The starting design is a 67-residue minibinder, two helices preceded by a short loop, set against a DUF1007 family protein from a Spirochaetales bacterium.

Target sequence: MLAFLLLAFVAQVAWAHPHIWISSKAEVVVKHGTVEGFWATWTFDEMFSTVVTAFPHGADGRFSPQTIHAIRTQDFDNLGNYHYFCWVYWNGARLFPTSVSHFETWLVAGGSKAVYRFFVPIHRRIHPGDELTLAMYDDSYYTQILWAKHQPLTGADGAVVRFRPNPGRAYYGGFVIPVEAHLIWEKAP

Starting binder: SKKLGFTPAQIKRLQELDREHEKAYKKFKKQVKKYKKAGDQKKLDKARREFVRHLFSHHEQVHETVQ

Predicted starting complex, target first:
């Protein structure tokens, strides 16, 4: 009892982060035997969503095109320095997304939660045995990104999909273990 | 092993950064409520940009601390 309380107290002090929470989904796009990329959808908690709701918006949670451009250029594009928190591996070799496209944003939950959606290009021809590994995390643990509870990954036509913790990629002092989506194509689609 | 835990200096620094963030966020929330009520979009935009700059600066400092 006392040892558990002491360890929990130390863990709580070391876990004074994160400050931002994201529920994430990925929609993988496979066309003509090629992984074109994936759509990332991030739903923010109410705390960070205040940054987005500070922009002018309609009662329907929609922004003008001018406002979406401002959100992209003032806020979202800065994440390029961190590869948009996207950890992408093709057959174990890391890909580094340097640009993303089709940035979209809106409000949900009666205007209390912001959503980002964007496309991450991959462009890899699929051969039998090929594997895509995908994780979304901020390795400083300022932002915690968790796979959505329902339908965290879709669109992986022809792949066997497994979610696996990877202790070998633990971060934030070794306290946080990323959960990776592993997509394996046993046959070329 | 060499991968687990933070030094006492790292823990102290992370706690300092956490307190600075909570203070900045509390200030930002008050500014948002005030300027939205007043209809003062110019001041709201400025407050938002300043807080976003804080977020990225803070993120960088956390990242440096946990290396």
């Amino acid at each position: 009892m006392l040892a558990f309380l002491l360890l929990a107290f130390v863990a709580q002090v070391a876990w004074a982060h994160p400050h931002i929470w994201i529920s994430s989904k990925a929609e993988v796009v496979v066309k003509h035997g090629t992984v074109e990329g994936f759509w990332a959808t991030w739903t923010f908690d109410e705390m960070f969503s205040t940054v987005v709701t500070a922009f002018p918006h309609g009662a329907d949670g929609r922004f003008s095109p001018q406002t979406i451009h401002a959100i992209r250029t003032q806020d979202f594009d800065n994440l390029g320095n961190y590869h948009y928190f996207c950890w992408v591996y093709w057959n174990g070799a890391r890909l580094f997304p340097t640009s993303v496209s089709h940035f979209e944003t809106w409000l949900v939950a009666g205007g209390s939660k912001a959503v980002y959606r964007f496309f991450v290009p991959i462009h890899r021809r699929i051969h039998p045995g090929d594997e895509l590994t995908l994780a979304m995390y901020d390795d400083s643990y300022y932002t915690q990104i968790l796979w959505a509870k329902h339908q965290p990954l879709t669109g992986a036509d022809g792949a066997v999909v497994r979610f696996r913790p990877n202790p070998g990629r633990a971060y934030y002092g070794g306290f946080v273990i990323p959960v990776e989506a592993h997509l394996i194509w046993e046959k070329a689609p | 092993s060499k991968k687990l835990g933070f030094t006492p200096a790292q823990i102290k620094r992370l706690q300092e950064l956490d307190r600075e963030h909570e203070k900045a966020y509390k200030k930002f929330k008050k500014q948002v409520k005030k300027y939205k009520k007043a209809g003062d979009q110019k001041k709201l935009d400025k407050a938002r940009r300043e807080f976003v700059r804080h977020l990225f600066s803070h993120h960088e400092q956390v990242h440096e601390t946990v290396q």

The binder's opening loop lies along the target loop from Y172 to F175, and its first helix passes target H19, M47 and T50. Its second helix runs from target A54 and D75, past Y82, to the loop carrying D138, S140 and Y142. All structures and effects described here come from a predictive model, and real binding may differ. Each mutant carries one or two replacements in the binder and is compared with the parent, the best design up to that point.

The first mutant, V62->I, enlarges a second-helix valine that rests against target S140. Predicted binding is unchanged. The isoleucine keeps that contact and also reaches target Y142, so there seems to be room for an extra methyl group but little reward for it.

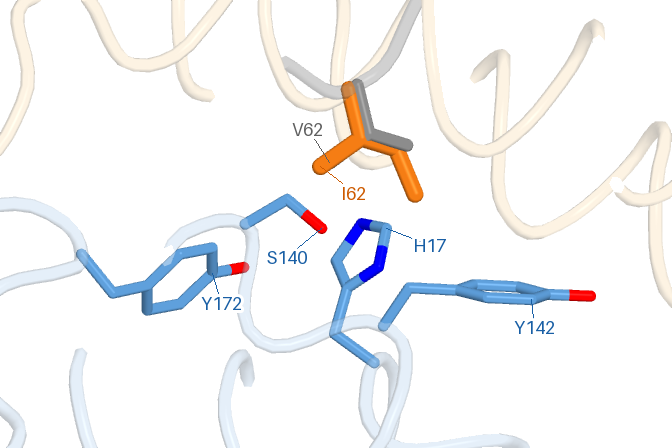
V62->I among target H17, S140, Y142 and Y172, with the old side chain gray, the new one orange and target residues blue. In every panel, a dashed line is a polar contact in that particular model; some don't hold up in repeat predictions, and the text doesn't count them.

L4->K and D18->G are made together. L4, in the opening loop, lies on target G174 and F175, while D18, in the first helix, hydrogen-bonds to target H19. The mutant ranks level with the parent. Lysine covers the same residues as leucine, probably with its hydrocarbon stem. Glycine gives up the hydrogen bond, which suggests that this bond is dispensable.

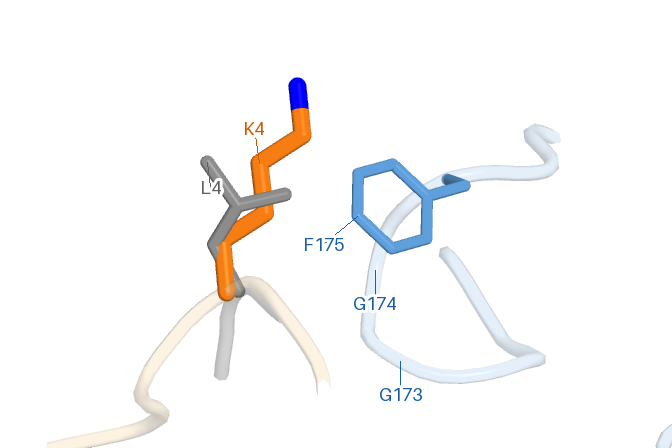
L4->K beside target G173, G174 and F175.

Next come F28->H, at a first-helix ring packed against target T50 and V51, and V62->D, at the valine on target S140. There is no appreciable change in predicted binding. H28 hydrogen-bonds to target T50 and D62 to target H17, but several contacts fade elsewhere. The new polar interactions may simply offset the lost packing.

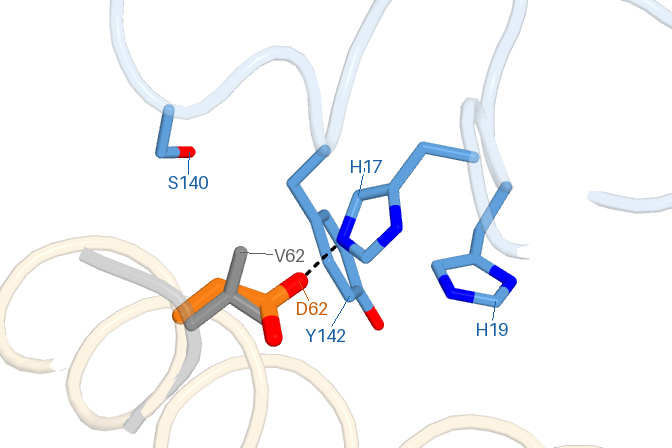
V62->D with target H17, H19, S140 and Y142.

K3->T and G5->M both alter the opening loop, where K3 grazes target G173 and G174, and G5 forms a backbone hydrogen bond with target G173. This mutant neither rises nor falls in rank. T3 is as peripheral as the lysine was, and M5 loses the hydrogen bond, suggesting that the exact fit of this loop matters little.

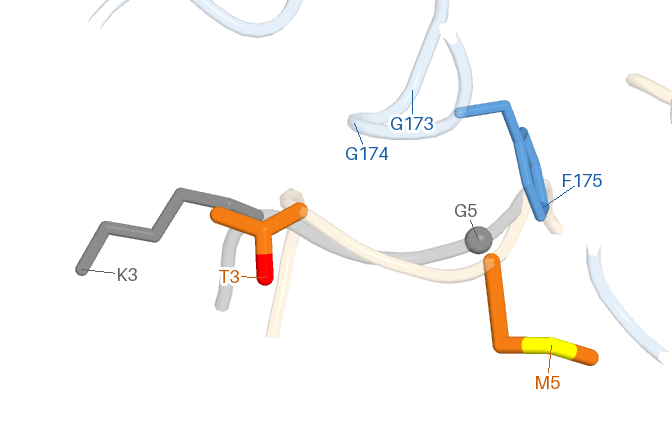
G5->M and K3->T near target G173, G174 and F175.

The following mutant combines R48->Y and F51->G in the second helix. R48 lies across target V51, A54 and F55, hydrogen-bonds to Q74 and forms a salt bridge with D75; the binder's F51 touches target V51. The pair is predicted to weaken binding severely. Tyrosine still packs against the target but makes neither polar interaction, glycine holds no lasting contact, and binder Q41 and L44 let go of target A54. Losing the charge pair is a plausible cause, although glycine also removes a ring and tends to loosen helices.

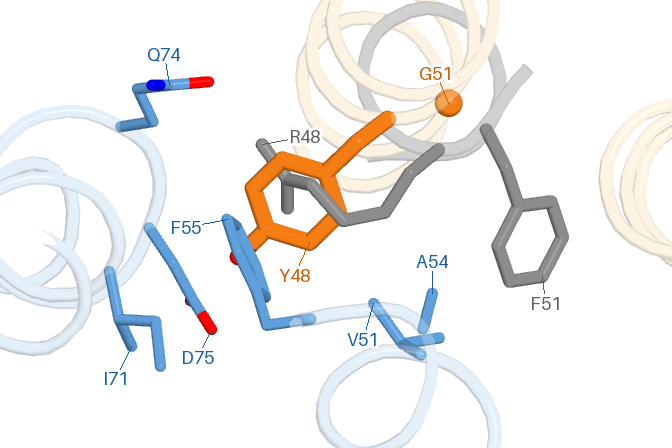
R48->Y and F51->G facing target V51, A54, F55, I71, Q74 and D75.

H63->R replaces a histidine near the end of the second helix that leans on target S140. It is predicted to strengthen binding. Arginine retains that contact, packs against target Y82 and forms salt bridges with target D138 and D139. A long, positively charged side chain probably suits this acidic loop better than the shorter, mostly neutral histidine. This mutant becomes the parent.

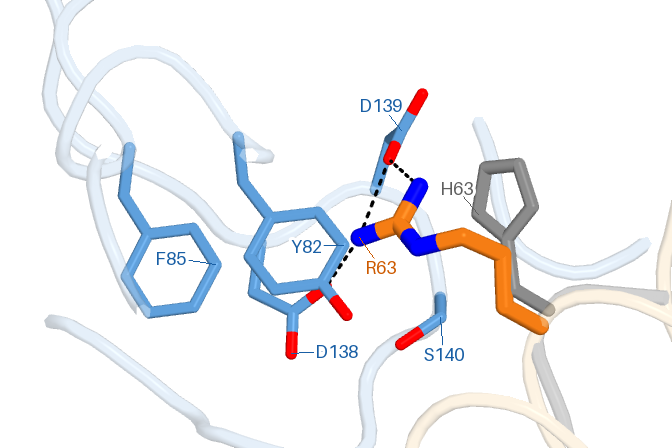
H63->R with target Y82, F85, D138, D139 and S140.

R48->L is then paired with V62->I. The arginine is the partner of target Q74 and D75, and the valine, in this parent, touches target Y142. The mutant ranks far lower. L48 preserves the packing on target V51, A54 and F55 but not the hydrogen bond or salt bridge, and binder Q41 and L44 again lose target A54. Since I62 keeps its contact and was neutral earlier, the missing arginine is the likely cause.

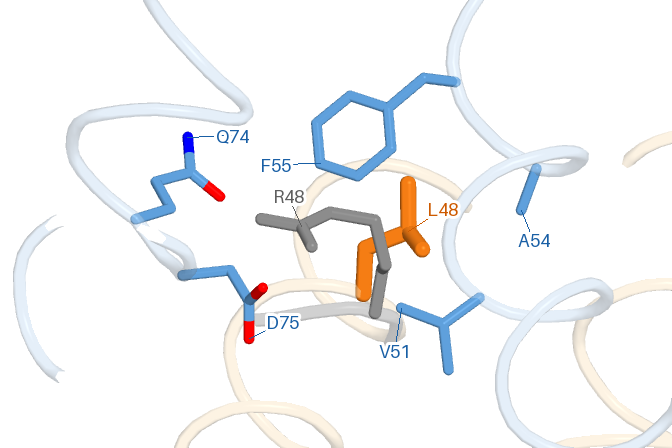
R48->L against target V51, A54, F55, Q74 and D75.

I11->N changes a first-helix residue touching target F9, and L55->M a second-helix residue touching target F48. Together they are predicted to impair binding. N11 only brushes target A11 and W15. M55 keeps target F48 and adds Y142, while binder H58 loses its hold on target H19 and Y142. The longer methionine may disturb its neighbors, but the two replacements cannot be separated here.

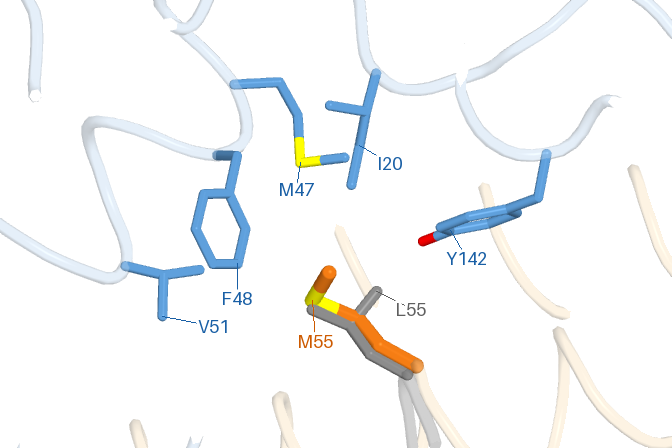
L55->M among target I20, M47, F48, V51 and Y142.

F56->M exchanges a second-helix ring that lies over target D75 and N78. The ranking stays about the same. Methionine touches only N78, so the ring's contact with the aspartate appears to contribute little.

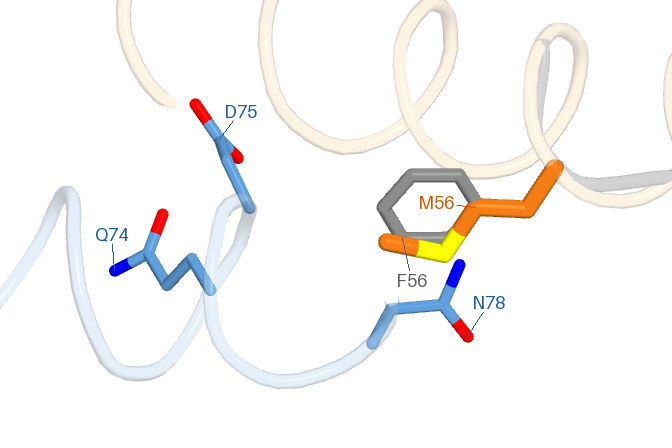
F56->M beside target Q74, D75 and N78.

Q41->I and H59->L put hydrocarbon in place of two polar groups on the second helix. Q41 hydrogen-bonds to the backbone of target A54 and touches P56. H59 sits among target Y82, F85 and Y142 and hydrogen-bonds to D138 and S140. Predicted binding is reduced. I41 makes no persistent contact, and L59 retains only Y82 and F85. Neither side chain can form hydrogen bonds, which probably explains the decline, though the share of each is unknown.

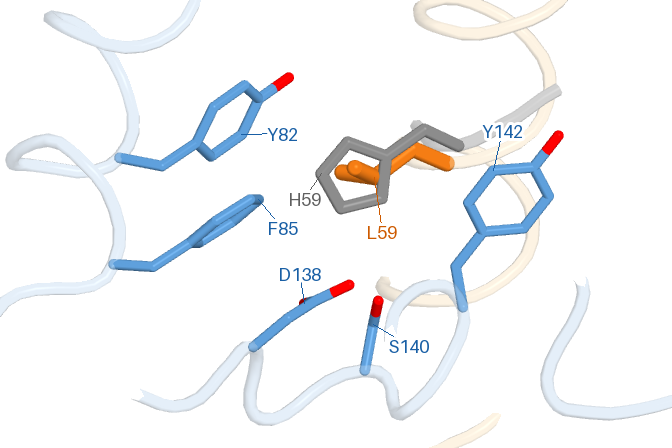
H59->L with target Y82, F85, D138, S140 and Y142.

In the next mutant, K36->Y replaces a lysine that skims target T53 and A54, and E60->D shortens a glutamate that both packs against and hydrogen-bonds to target Y82. The combination is predicted to destabilize the complex. Y36 finds no regular partner. D60 keeps the hydrogen bond without the packing, and binder H58 and V62 lose target Y142. The shorter acid may shift the helix slightly, but the contacts do not establish which replacement is responsible.

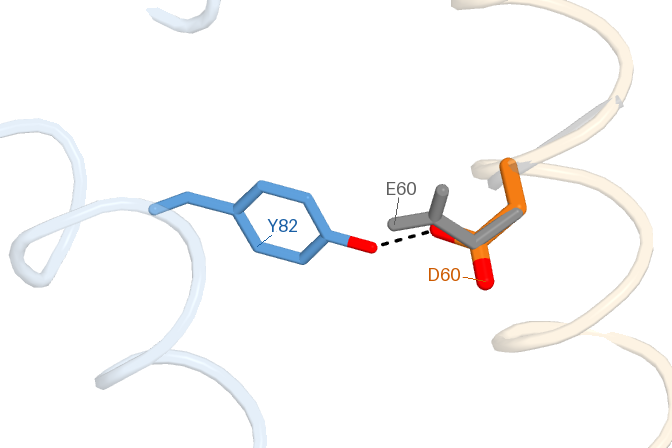
E60->D next to target Y82.

F28->W and H58->N alter one residue in each helix. F28 covers target T50 and V51, while H58 packs against target H19 and Y142 and hydrogen-bonds to the latter. Predicted binding is improved. Tryptophan hydrogen-bonds to target T50 and reaches A54, and asparagine keeps both kinds of contact with target Y142. Binder F6, I11 and L14 also gain packing, although H59 loses its bond to target D138. An indole offers a broad surface together with a hydrogen-bond donor, which may suit this partly polar patch, but neither replacement is tested alone. Both pass into the new parent.

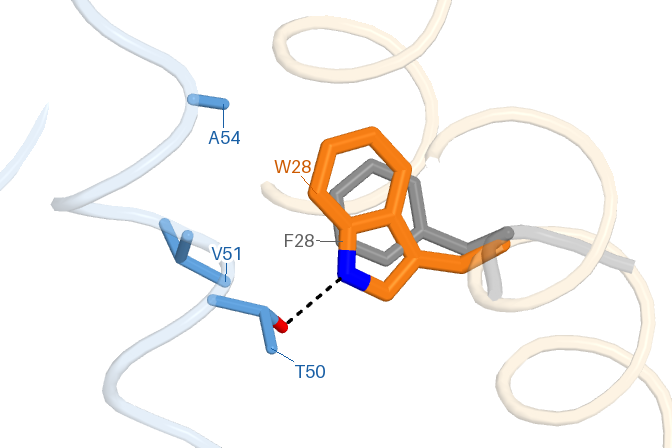
F28->W over target T50, V51 and A54.

L14->Y enlarges a first-helix residue lying on target H17 and Y172, and Q67->N shortens the last residue, which has no consistent partner. The mutant ranks alongside the parent. Y14 touches target A16 instead, and N67 just reaches target D139 and S140. Contacts appear to be traded without net benefit.

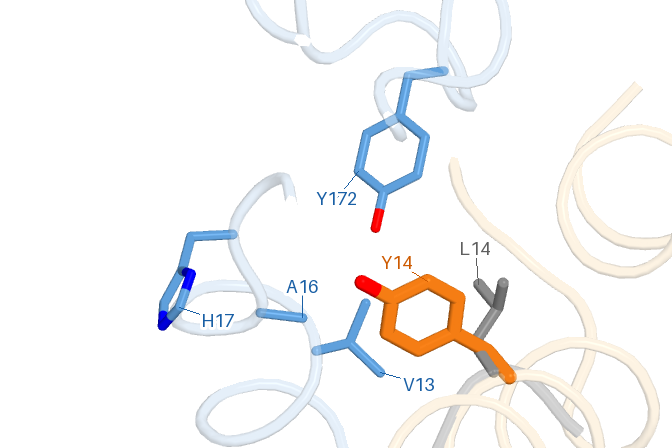
L14->Y near target V13, A16, H17 and Y172.

I11->R and F56->Q introduce polar side chains where isoleucine meets target F9 and V13 and phenylalanine meets target D75 and N78. Predicted binding holds steady. R11 has no stable contact, while Q56 stays on target N78 and hydrogen-bonds to the backbone of Q74. Neither site seems to require a hydrophobic residue, which casts more suspicion on L55->M in the earlier pairing with I11->N.

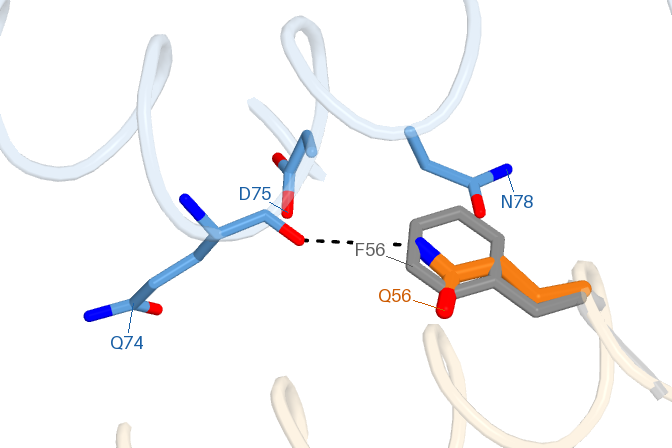
F56->Q with target Q74, D75 and N78.

D18->I replaces an aspartate that now rests on target A16. Again, predicted binding is unchanged. Isoleucine packs against target W15 and H19, and binder F6 and I11 move from target V13 to W15. This part of the target appears to accept several arrangements about equally well.

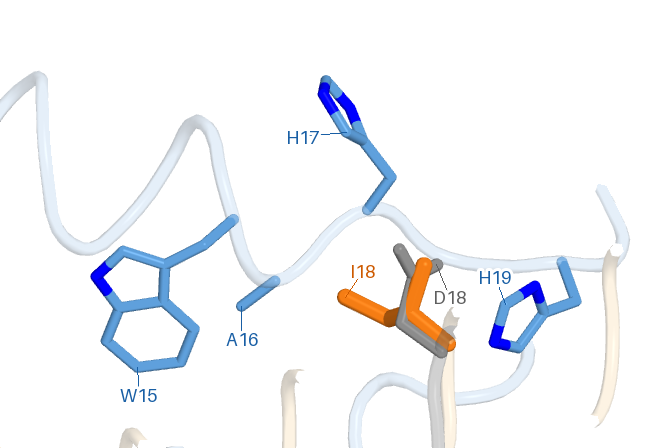
D18->I beside target W15, A16, H17 and H19.

R48->F, made alone, substitutes a ring for the arginine that spans target V51, A54 and F55 and bonds to Q74 and D75. It is predicted to destabilize the complex greatly. The ring packs against target V51, F55 and Q74, but the polar interactions vanish, as does the hydrogen bond from binder Q41 to target A54. Here the loss belongs to position 48 alone. Tyrosine, leucine and phenylalanine all supply packing, so what they lack is most likely arginine's charge and hydrogen bonding.

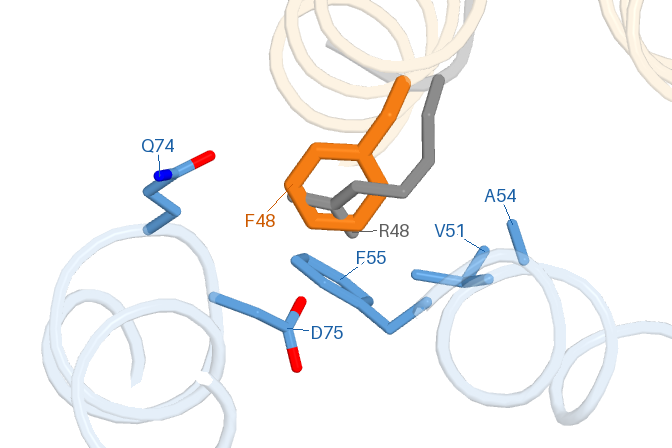
R48->F facing target V51, A54, F55, Q74 and D75.

N58->L removes the amide that hydrogen-bonds to and packs against target Y142. The mutant ranks much as the parent does. Leucine keeps only the packing, and binder H59 regains its bond to target D138. A hydrogen bond from position 58 therefore seems optional.

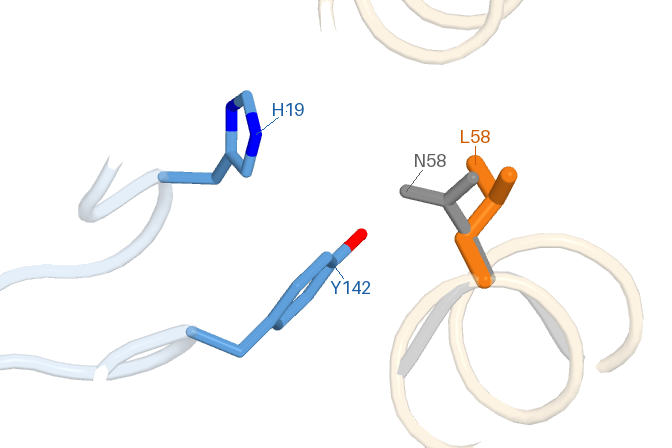
N58->L with target H19 and Y142.

I11->V trims the residue on target F9 and V13, and Q67->K adds a positive side chain at the unengaged end of the binder. No clear change in binding is predicted. V11 touches target W15 instead, and K67 forms no lasting contact, so its charge probably has little to act on.

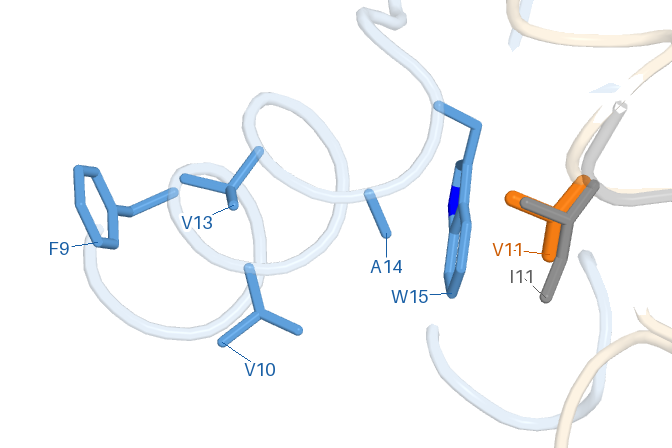
I11->V near target F9, V10, V13, A14 and W15.

The best design overall carries H63->R, F28->W and H58->N. It ranks far higher than the starting design, and its interface is predicted with confidence.

Final binder: SKKLGFTPAQIKRLQELDREHEKAYKKWKKQVKKYKKAGDQKKLDKARREFVRHLFSNHEQVRETVQ

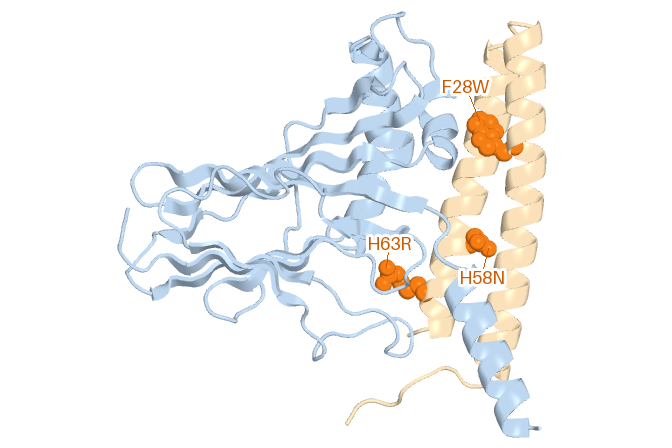
The final complex, with the target pale blue, the binder pale orange and the side chains that differ from the start as orange spheres.

The predictions favor a binder whose second helix presents a long, positive side chain to each of two acidic sites: R48 for target D75 and neighboring Q74, and R63 for target D138 and D139. These are the best-supported preferences, since each is isolated by a single replacement. Aromatic or aliphatic residues at position 48 are the main thing to avoid, even when they pack well.

On evidence from paired replacements, the predictions also favor keeping hydrogen-bonding side chains at binder Q41 and H59, leucine at 55 against target F48, and the full reach of E60 toward target Y82, along with K36. Tryptophan at 28, beside target T50 and A54, is favored in combination with asparagine at 58, although leucine serves equally well against target Y142. The opening loop and binder positions 11, 14, 18, 56, 62 and 67 appear tolerant, and the new contacts made there bring no predicted gain. What this target seems to reward most is charge and hydrogen bonding placed accurately within a well-packed helical face.